Engineer: How does a helical minibinder cover a site where hydrophobic side chains lie among acids and arginines? The target is a MarR family transcriptional regulator from Desulfuromonas thiophila.

Target sequence: MKENPHTSAPAPPVPEAVGDATRAALRMLRALRPIIRAVDVSSHRLAGQHNITGPQLDCLLTLRELGPLTSAVLARRLYLSPSTVVGIVDRLEEKGLLQRERDRRDRRQVYLSLTAAGTQLTAQAPTVLQDRLAQALAALPLEERQNLTLALERLALLFQPESLPALTHLPAAAVAPAAAGAQGSSNLTD

Starting binder: SSSSDETLFAIFYFLRLLNRLWNLMEKVKANGFKEEDLKELKEFAEDTIKYLRRRIEEAKKKGDDELVRFYKAALALFKLIVAFFFIENQ

Computed backbone of the complex, before any changes:
């Protein structure tokens, strides 16, 4: 289509820097998908090594990150039915990886938390990512490793507030449709 | 060491959240944008944004600049992915 300037000329003017940035963002998002999937596969392998399921590992990771939770809050955060979560919690308690504790101030509240064994298991999870990345980087020539690291560090700086003029100047519809409950074509409401 | 370990876990956990975001987005598309699936996606996105904002404030109170930079970047990336999903599927 770009090869046909007469038919593409009527399009509203869009700054070329914004159009190029949009294409780069889409390429970056496409490159993230296999990375995210590789982390998911590695996480399931870790779960299998400890004779737990992927959902059981996710429960432990959620408790580590968010702290003690009731089963109702945990079910909501994991997007699982209450009965599914009860089964997960029962299995993990049998394995000594989580425990039930009654709140001292409101004894009607039962909170789920990690045991020492559960804490140790979840501490191993990030090393799967670290080892996978280190192995991949070791296969590259030194100069290429250094260039890739620099590029990622520069990308990370673009997401800092002092470096985000492009994000702070983007139209609201492009940046935060979910937060606005937005007028027009936001489809998260309905 | 413990601050570096906390940052590594935060990265790993955030990647798990992105995986769930992806799975929810694929479910919404596969089911034809049903209201119940959109509600689930919206709630997950809202909960995740609240979580990341809380972690930013907690990291600021601890004076952990590395975690502050990480969680701010994570929030920006998460919101960008959500925004592009709705733009791409209009």
């Amino acid at each position: 289509m770009k090869e046909n300037p007469h038919t593409s000329a009527p399009a509203p003017p869009v700054p070329e820097a914004v159009g190029d940035a949009t294409r780069a963002a889409l390429r970056m998002l496409r490159a993230l998908r296999p990375i995210i999937r590789a982390v998911d596969v590695s996480s399931h392998r870790l779960a299998g090594q400890h004779n737990i399921t992927g959902p059981q590992l996710d429960c432990l990771l959620t408790l580590r990150e968010l702290g003690p939770l009731t089963s109702a809050v945990l079910a909501r955060r994991l997007y699982l039915s209450p009965s599914t979560v009860v089964g997960i919690v029962d299995r993990l308690e049998e394995k000594g990886l989580l425990q039930r504790e009654r709140d001292r101030r409101d004894r009607r509240q039962v909170y789920l938390s990690l045991t020492a064994a559960g804490t140790q298991l979840t501490a191993q999870a990030p090393t799967v990512l670290q080892d996978r990345l280190a192995q991949a980087l070791a296969a590259l020539p030194l100069e290429e490793r250094q260039n890739l690291t620099l590029a990622l560090e520069r990308l990370a700086l673009l997401f800092q507030p002092e470096s985000l003029p492009a994000l702070t100047h983007l139209p609201a519809a492009a940046v935060a449709p979910a937060a606005a409950g937005a007028q027009g074509s936001s489809n998260l409401t309905d | 060491s413990s601050s570096s370990d906390e940052t590594l876990f935060a990265i790993f956990y955030f990647l798990r959240l992105l995986n769930r975001l992806w799975n929810l987005m694929e479910k919404v598309k596969a089911n034809g944008f049903k209201e119940e699936d959109l509600k689930e996606l919206k709630e997950f996105a809202e909960d995740t944004i609240k979580y990341l904002r809380r972690r930013i404030e907690e990291a600021k109170k601890k004076g952990d600049d590395e975690l502050v930079r990480f969680y701010k970047a994570a929030l920006a990336l998460f919101k960008l992915i959500v925004a592009f999903f709705f733009i791409e599927n209009q």

Analyst: All structures and binding changes here are computed predictions, not laboratory measurements. Each trial makes substitutions in the binder and is compared with the parent, the best design so far.

Engineer: What happens with Arg16 to His in helix 1 and Glu40 to Phe in helix 2?

Analyst: Predicted affinity holds level, so the parent stays. Position 16 trades salt bridges to target Asp40 and Asp58 for packing against Asp58 and Leu61. Binder Phe40 rests on target Tyr79, perhaps compensating.

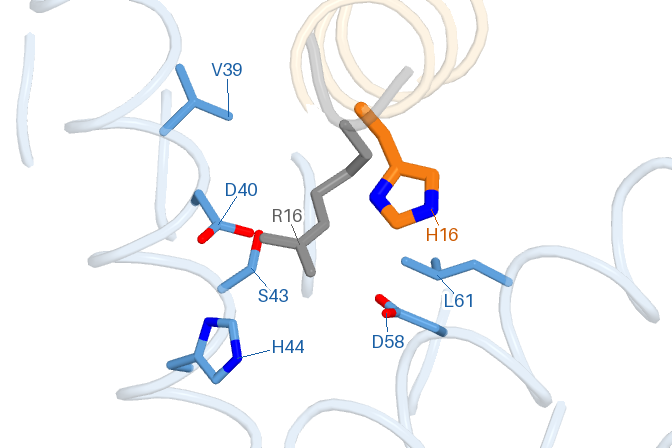
Arg16 to His near target Asp40 and Asp58, with the old side chain gray, the new orange and target residues blue. Here and below, any dashes link polar atoms that lie close in one sampled model; the discussion ignores those that don't recur across predictions.

Engineer: And Trp22 to Phe, Arg55 to Lys and Ala73 to Leu, one per helix?

Analyst: Predicted affinity rises, making this the parent. Phe22 keeps target Arg33 and adds Ile36, while Lys55 retains the salt bridge to target Glu65. Leu73 packs against target Ala156 and Phe159, where alanine hardly reached. Fuller hydrophobic contact may explain the gain, though no substitution is isolated.

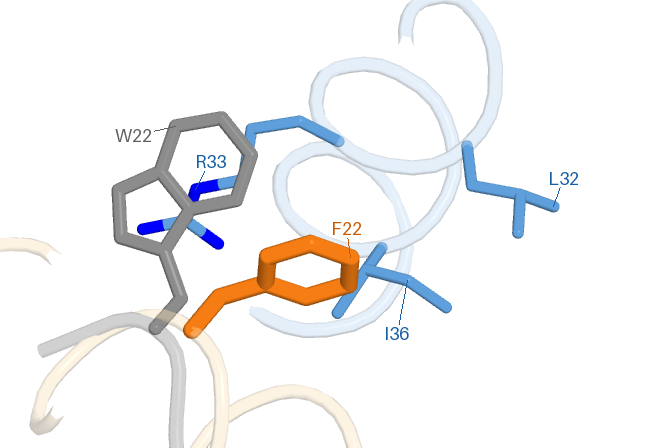
Trp22 to Phe beside target Arg33 and Ile36.

Engineer: What about Leu15 to Ile, Leu18 to Glu and Phe44 to Leu?

Analyst: Predicted affinity falls sharply. The binder shifts, and position 44 loses its backbone hydrogen bond with target Tyr79. Ile15 adds contact with target Ile36, but Glu18 puts a charge against that same hydrophobic residue, a plausible cost.

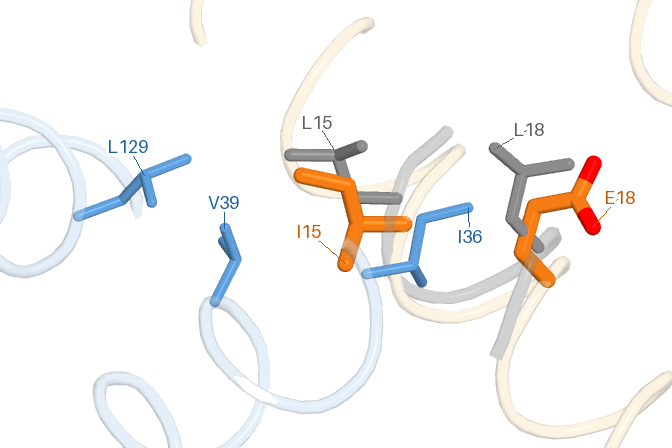
Leu15 to Ile and Leu18 to Glu near target Ile36 and Val39.

Engineer: Phe12 to Lys, Tyr51 to Trp and Leu77 to Val?

Analyst: There is a large fall in predicted affinity, and the binder cannot be placed reliably. Phe12 lay among target Leu61, Ala125, Pro126 and Leu129, probably poor surroundings for a charge, but the other substitutions also alter interface residues.

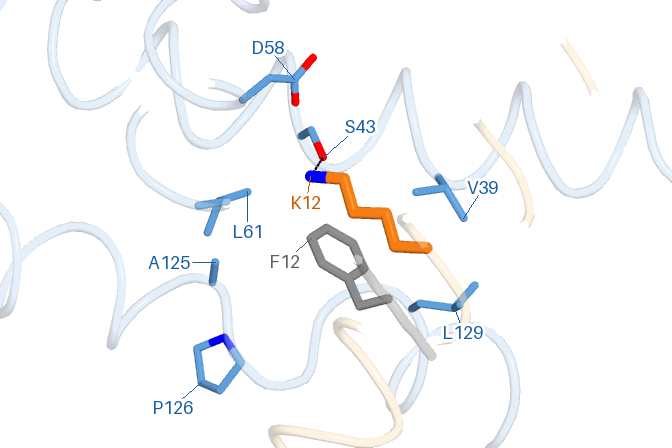
Phe12 to Lys near target Leu61, Ala125 and Pro126.

Engineer: How about Phe12 to Trp, Arg16 to Val and Lys72 to Glu?

Analyst: Predicted affinity falls steeply. Trp12 still finds hydrophobic partners, but Val16 cannot form arginine's salt bridges to target Asp40 and Asp58. Glu72 makes no lasting contact, so suspicion rests on the first two.

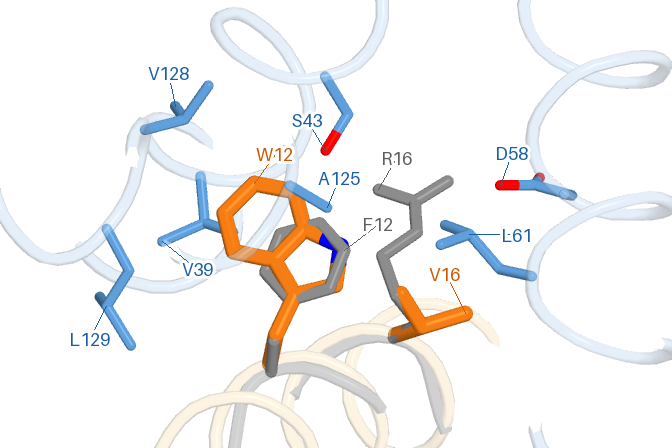
Phe12 to Trp and Arg16 to Val near target Asp58 and Leu61.

Engineer: Suppose Phe22, Leu38 and Phe84 each go to Met?

Analyst: Predicted affinity is about unchanged, and the parent stands. Met22 still covers target Arg33 and Ile36, and Met84 target Leu26 and Leu29, suggesting that neither spot requires a ring. Position 38 stays off the interface.

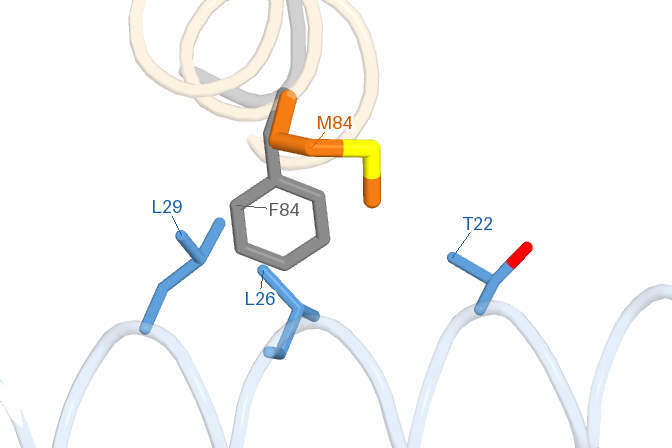
Phe84 to Met beside target Leu26 and Leu29.

Engineer: What of Phe12 to Trp, Glu35 to Gln and Lys79 to Leu?

Analyst: Predicted affinity falls a long way. Trp12 keeps phenylalanine's partners, yet binder Asn19 loses its hydrogen bond to target Asp40. The other two positions make no steady contact, so the larger ring may be disturbing helix 1.

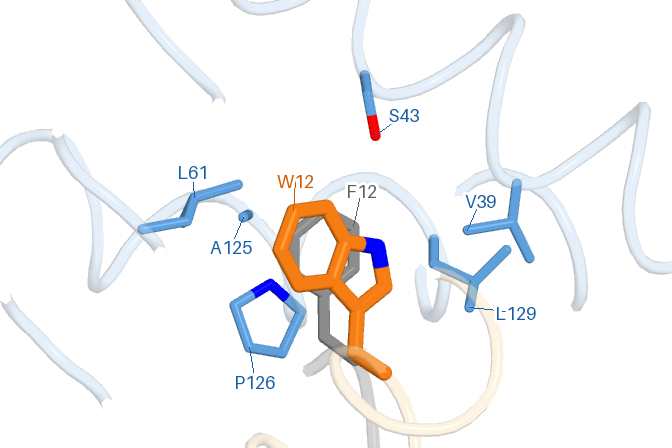
Phe12 to Trp among target Leu61, Pro126 and Leu129.

Engineer: Glu35 to Ala with Phe86 to Trp?

Analyst: Little changes in predicted affinity, and neither is kept. Ala35 is away from the target, while Trp86 gives up contact with target Ala174 and Val175, which therefore looks dispensable.

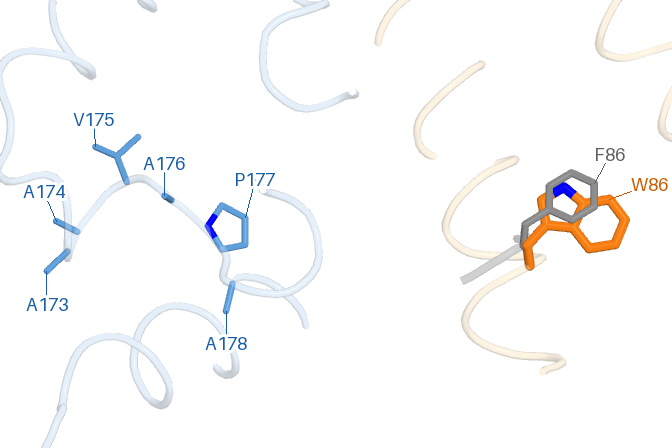
Phe86 to Trp near target Ala174 and Val175.

Engineer: And Phe9 to Tyr, Glu26 to Asp and Glu35 to Asp?

Analyst: Predicted affinity falls heavily. Tyr9 keeps its packing and adds a hydrogen bond to target Glu65, Asp26 still pairs with target Arg33 and Arg37, and Asp35 has no partner. The binder shifts, but these contacts don't explain the loss.

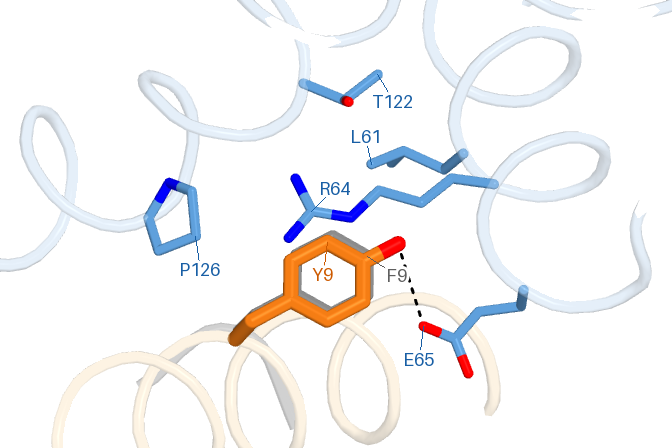
Phe9 to Tyr beside target Leu61, Arg64 and Glu65.

Engineer: What do Arg16 to Glu, Ile87 to Leu and Glu88 to Met do?

Analyst: They bring a steep fall in predicted affinity. Glu16 faces target Asp40 and Asp58, probably turning attraction into repulsion. In helix 3, Met88 also exchanges a salt bridge to target Arg30 for contact with Leu26.

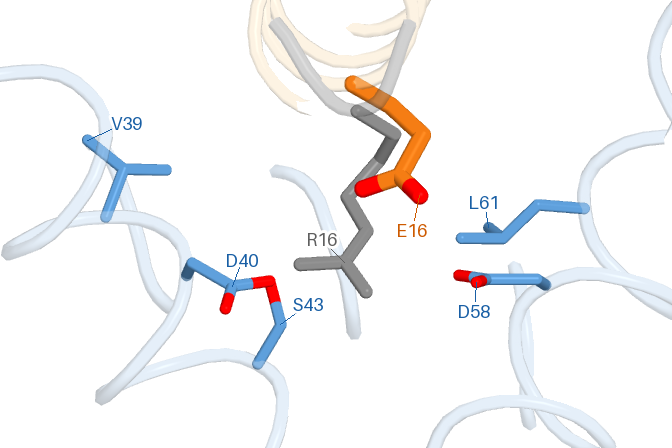
Arg16 to Glu near target Asp40 and Asp58.

Engineer: Tyr13 to His, Leu15 to Ile and Arg20 to Ile, all in helix 1?

Analyst: Predicted affinity falls greatly, with no dependable binding arrangement. In the parent, Tyr13 touches target Leu61 and Glu65, Leu15 target Val39, and Arg20 target Leu78. Which substitution matters most is unclear.

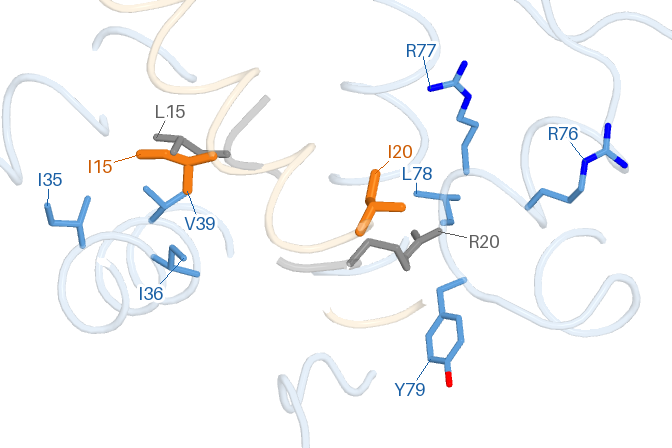
Arg20 to Ile and Leu15 to Ile near target Val39 and Leu78.

Engineer: How does Leu8 to Ile with Phe9 to Tyr fare?

Analyst: Predicted affinity falls sharply. The binder moves, Ile8 only grazes target Pro126 and Gln130, and Tyr9 loses target Glu65. Both trials with Tyr9 do badly, hinting that its hydroxyl is unwelcome, though neither isolates it.

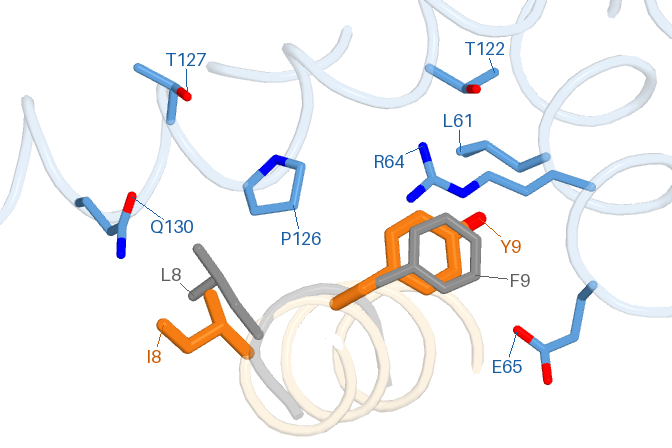
Phe9 to Tyr and Leu8 to Ile near target Glu65, Pro126 and Gln130.

Engineer: What about Phe12 to Tyr and Leu80 to Phe?

Analyst: Predicted affinity rises, and both carry forward into the new parent. Tyr12 gains target Val39 and Val128, loses Leu129, and takes over the hydrogen bond to target Ser43 from binder Arg16. Phe80 keeps target Leu29 and swaps Phe159 for Ala25 and Leu167. A satisfied hydroxyl, broader packing or both could be responsible.

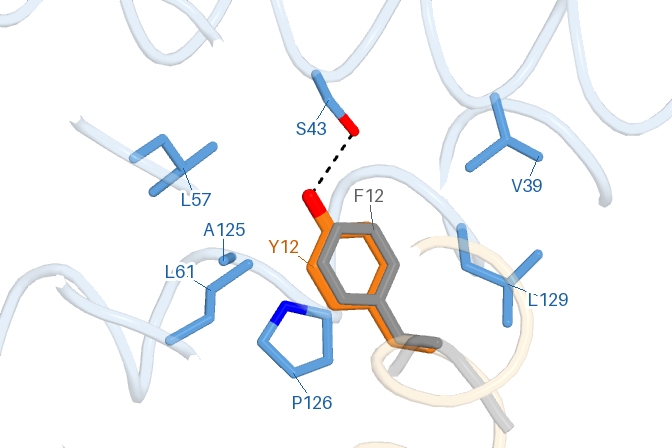
Phe12 to Tyr among target Val39, Ser43 and Leu61.

Engineer: Ser4 to Lys and Leu8 to Asp?

Analyst: This pair makes predicted affinity fall. Lys4 has no steady partner. Asp8 hydrogen-bonds to target Gln130, apparently a poor exchange for leucine's packing against that residue and Pro126.

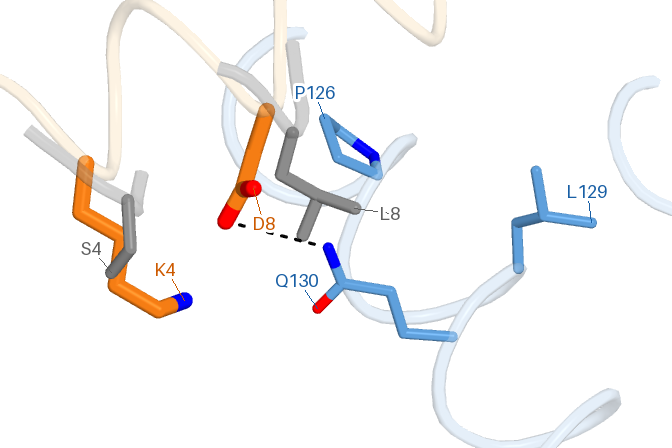
Leu8 to Asp and Ser4 to Lys, with target Pro126 and Gln130.

Engineer: And Arg16 to Leu, Glu43 to Asp and Ile87 to Lys?

Analyst: Predicted affinity falls. All three shed contacts: Leu16 loses both salt bridges, the shorter Asp43 scarcely reaches target Tyr79, and Lys87 leaves target Ala173 and Ala174.

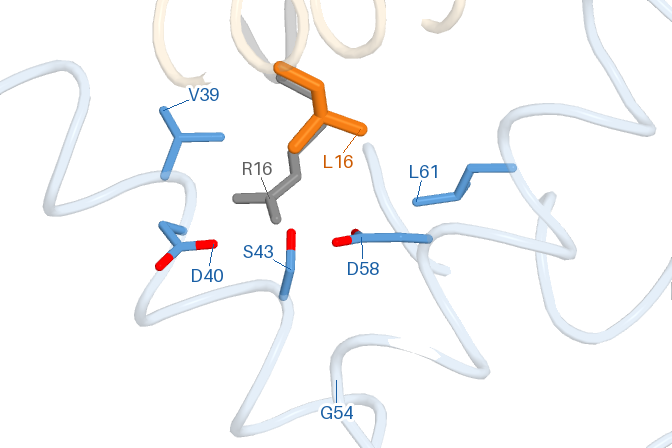
Arg16 to Leu near target Asp40, Ser43 and Asp58.

Engineer: What if Arg16 to Leu and Ile87 to Lys come with Ile81 to Val?

Analyst: The fall in predicted affinity is large. Leu16 meets target Val39 instead of the aspartates, Lys87 is again unpartnered, and binder Asn19 loses its hydrogen bond to target Asp40. Val81 still touches target Leu29, so its own contacts don't explain the deeper drop.

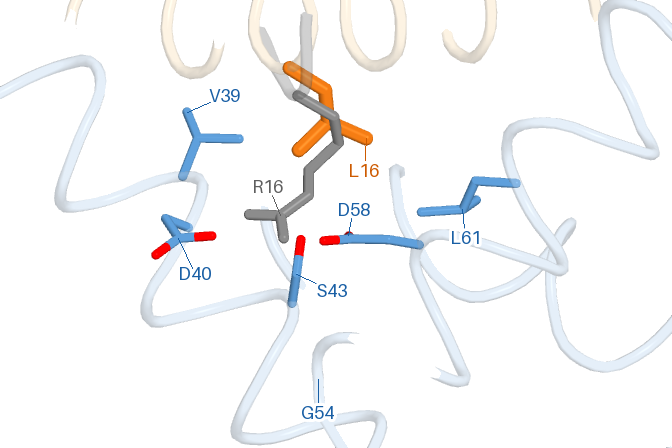
Arg16 to Leu near target Val39, Asp40 and Asp58.

Engineer: Leu8 to Asp, Val68 to Thr and Glu88 to Tyr?

Analyst: Predicted affinity falls. Asp8 again replaces packing with a hydrogen bond, and Tyr88 rests on target Thr22 and Leu26 but forfeits the salt bridge to Arg30. Either could contribute, while Thr68 lies off the interface.

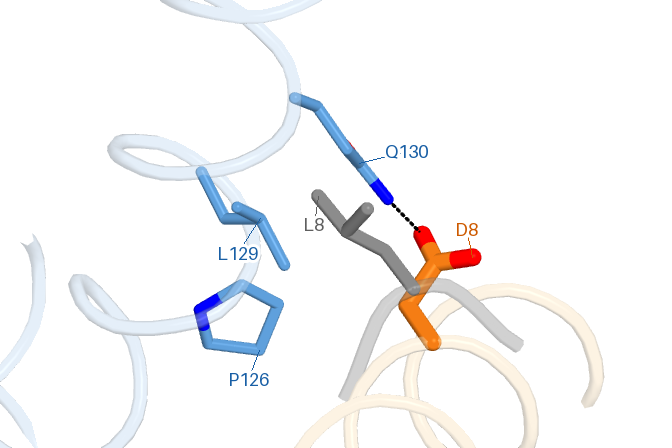
Leu8 to Asp beside target Pro126, Leu129 and Gln130.

Engineer: Which design comes out best?

Analyst: The one combining Phe12 to Tyr, Trp22 to Phe, Arg55 to Lys, Ala73 to Leu and Leu80 to Phe, with predicted affinity far above the start.

Final binder: SSSSDETLFAIYYFLRLLNRLFNLMEKVKANGFKEEDLKELKEFAEDTIKYLRRKIEEAKKKGDDELVRFYKLALALFKFIVAFFFIENQ

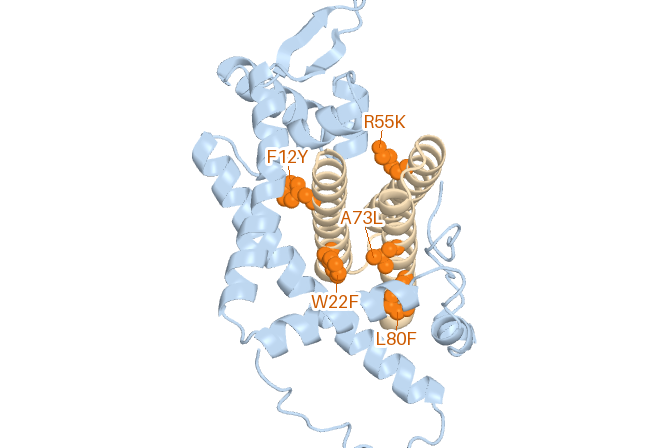
The final complex, with the target pale blue, the binder pale orange and substituted side chains as orange spheres.

Engineer: So what does this target want from a binder?

Analyst: The predictions favor a largely hydrophobic face on helix 1: Leu8 and Phe9 around target Pro126, Tyr12 and Tyr13 on target Leu61, and Leu15, Leu18 and Phe22 along target Ile36. Polar groups need partners, as Tyr12 has in target Ser43, and Arg16 in target Asp40 and Asp58. Helix 2 engages target Tyr79 and Glu65 through Phe44, Tyr51 and Lys55. Helix 3 offers large hydrophobic side chains at 73, 80 and 84 to the patch around target Leu29 and Phe159.

They disfavor acids at binder positions 8, 16 and 18, tyrosine at 9, lysine or tryptophan at 12, and valine or leucine at 16, although histidine there is tolerated alongside binder Phe40. Because the substitutions come in groups, each preference remains an inference.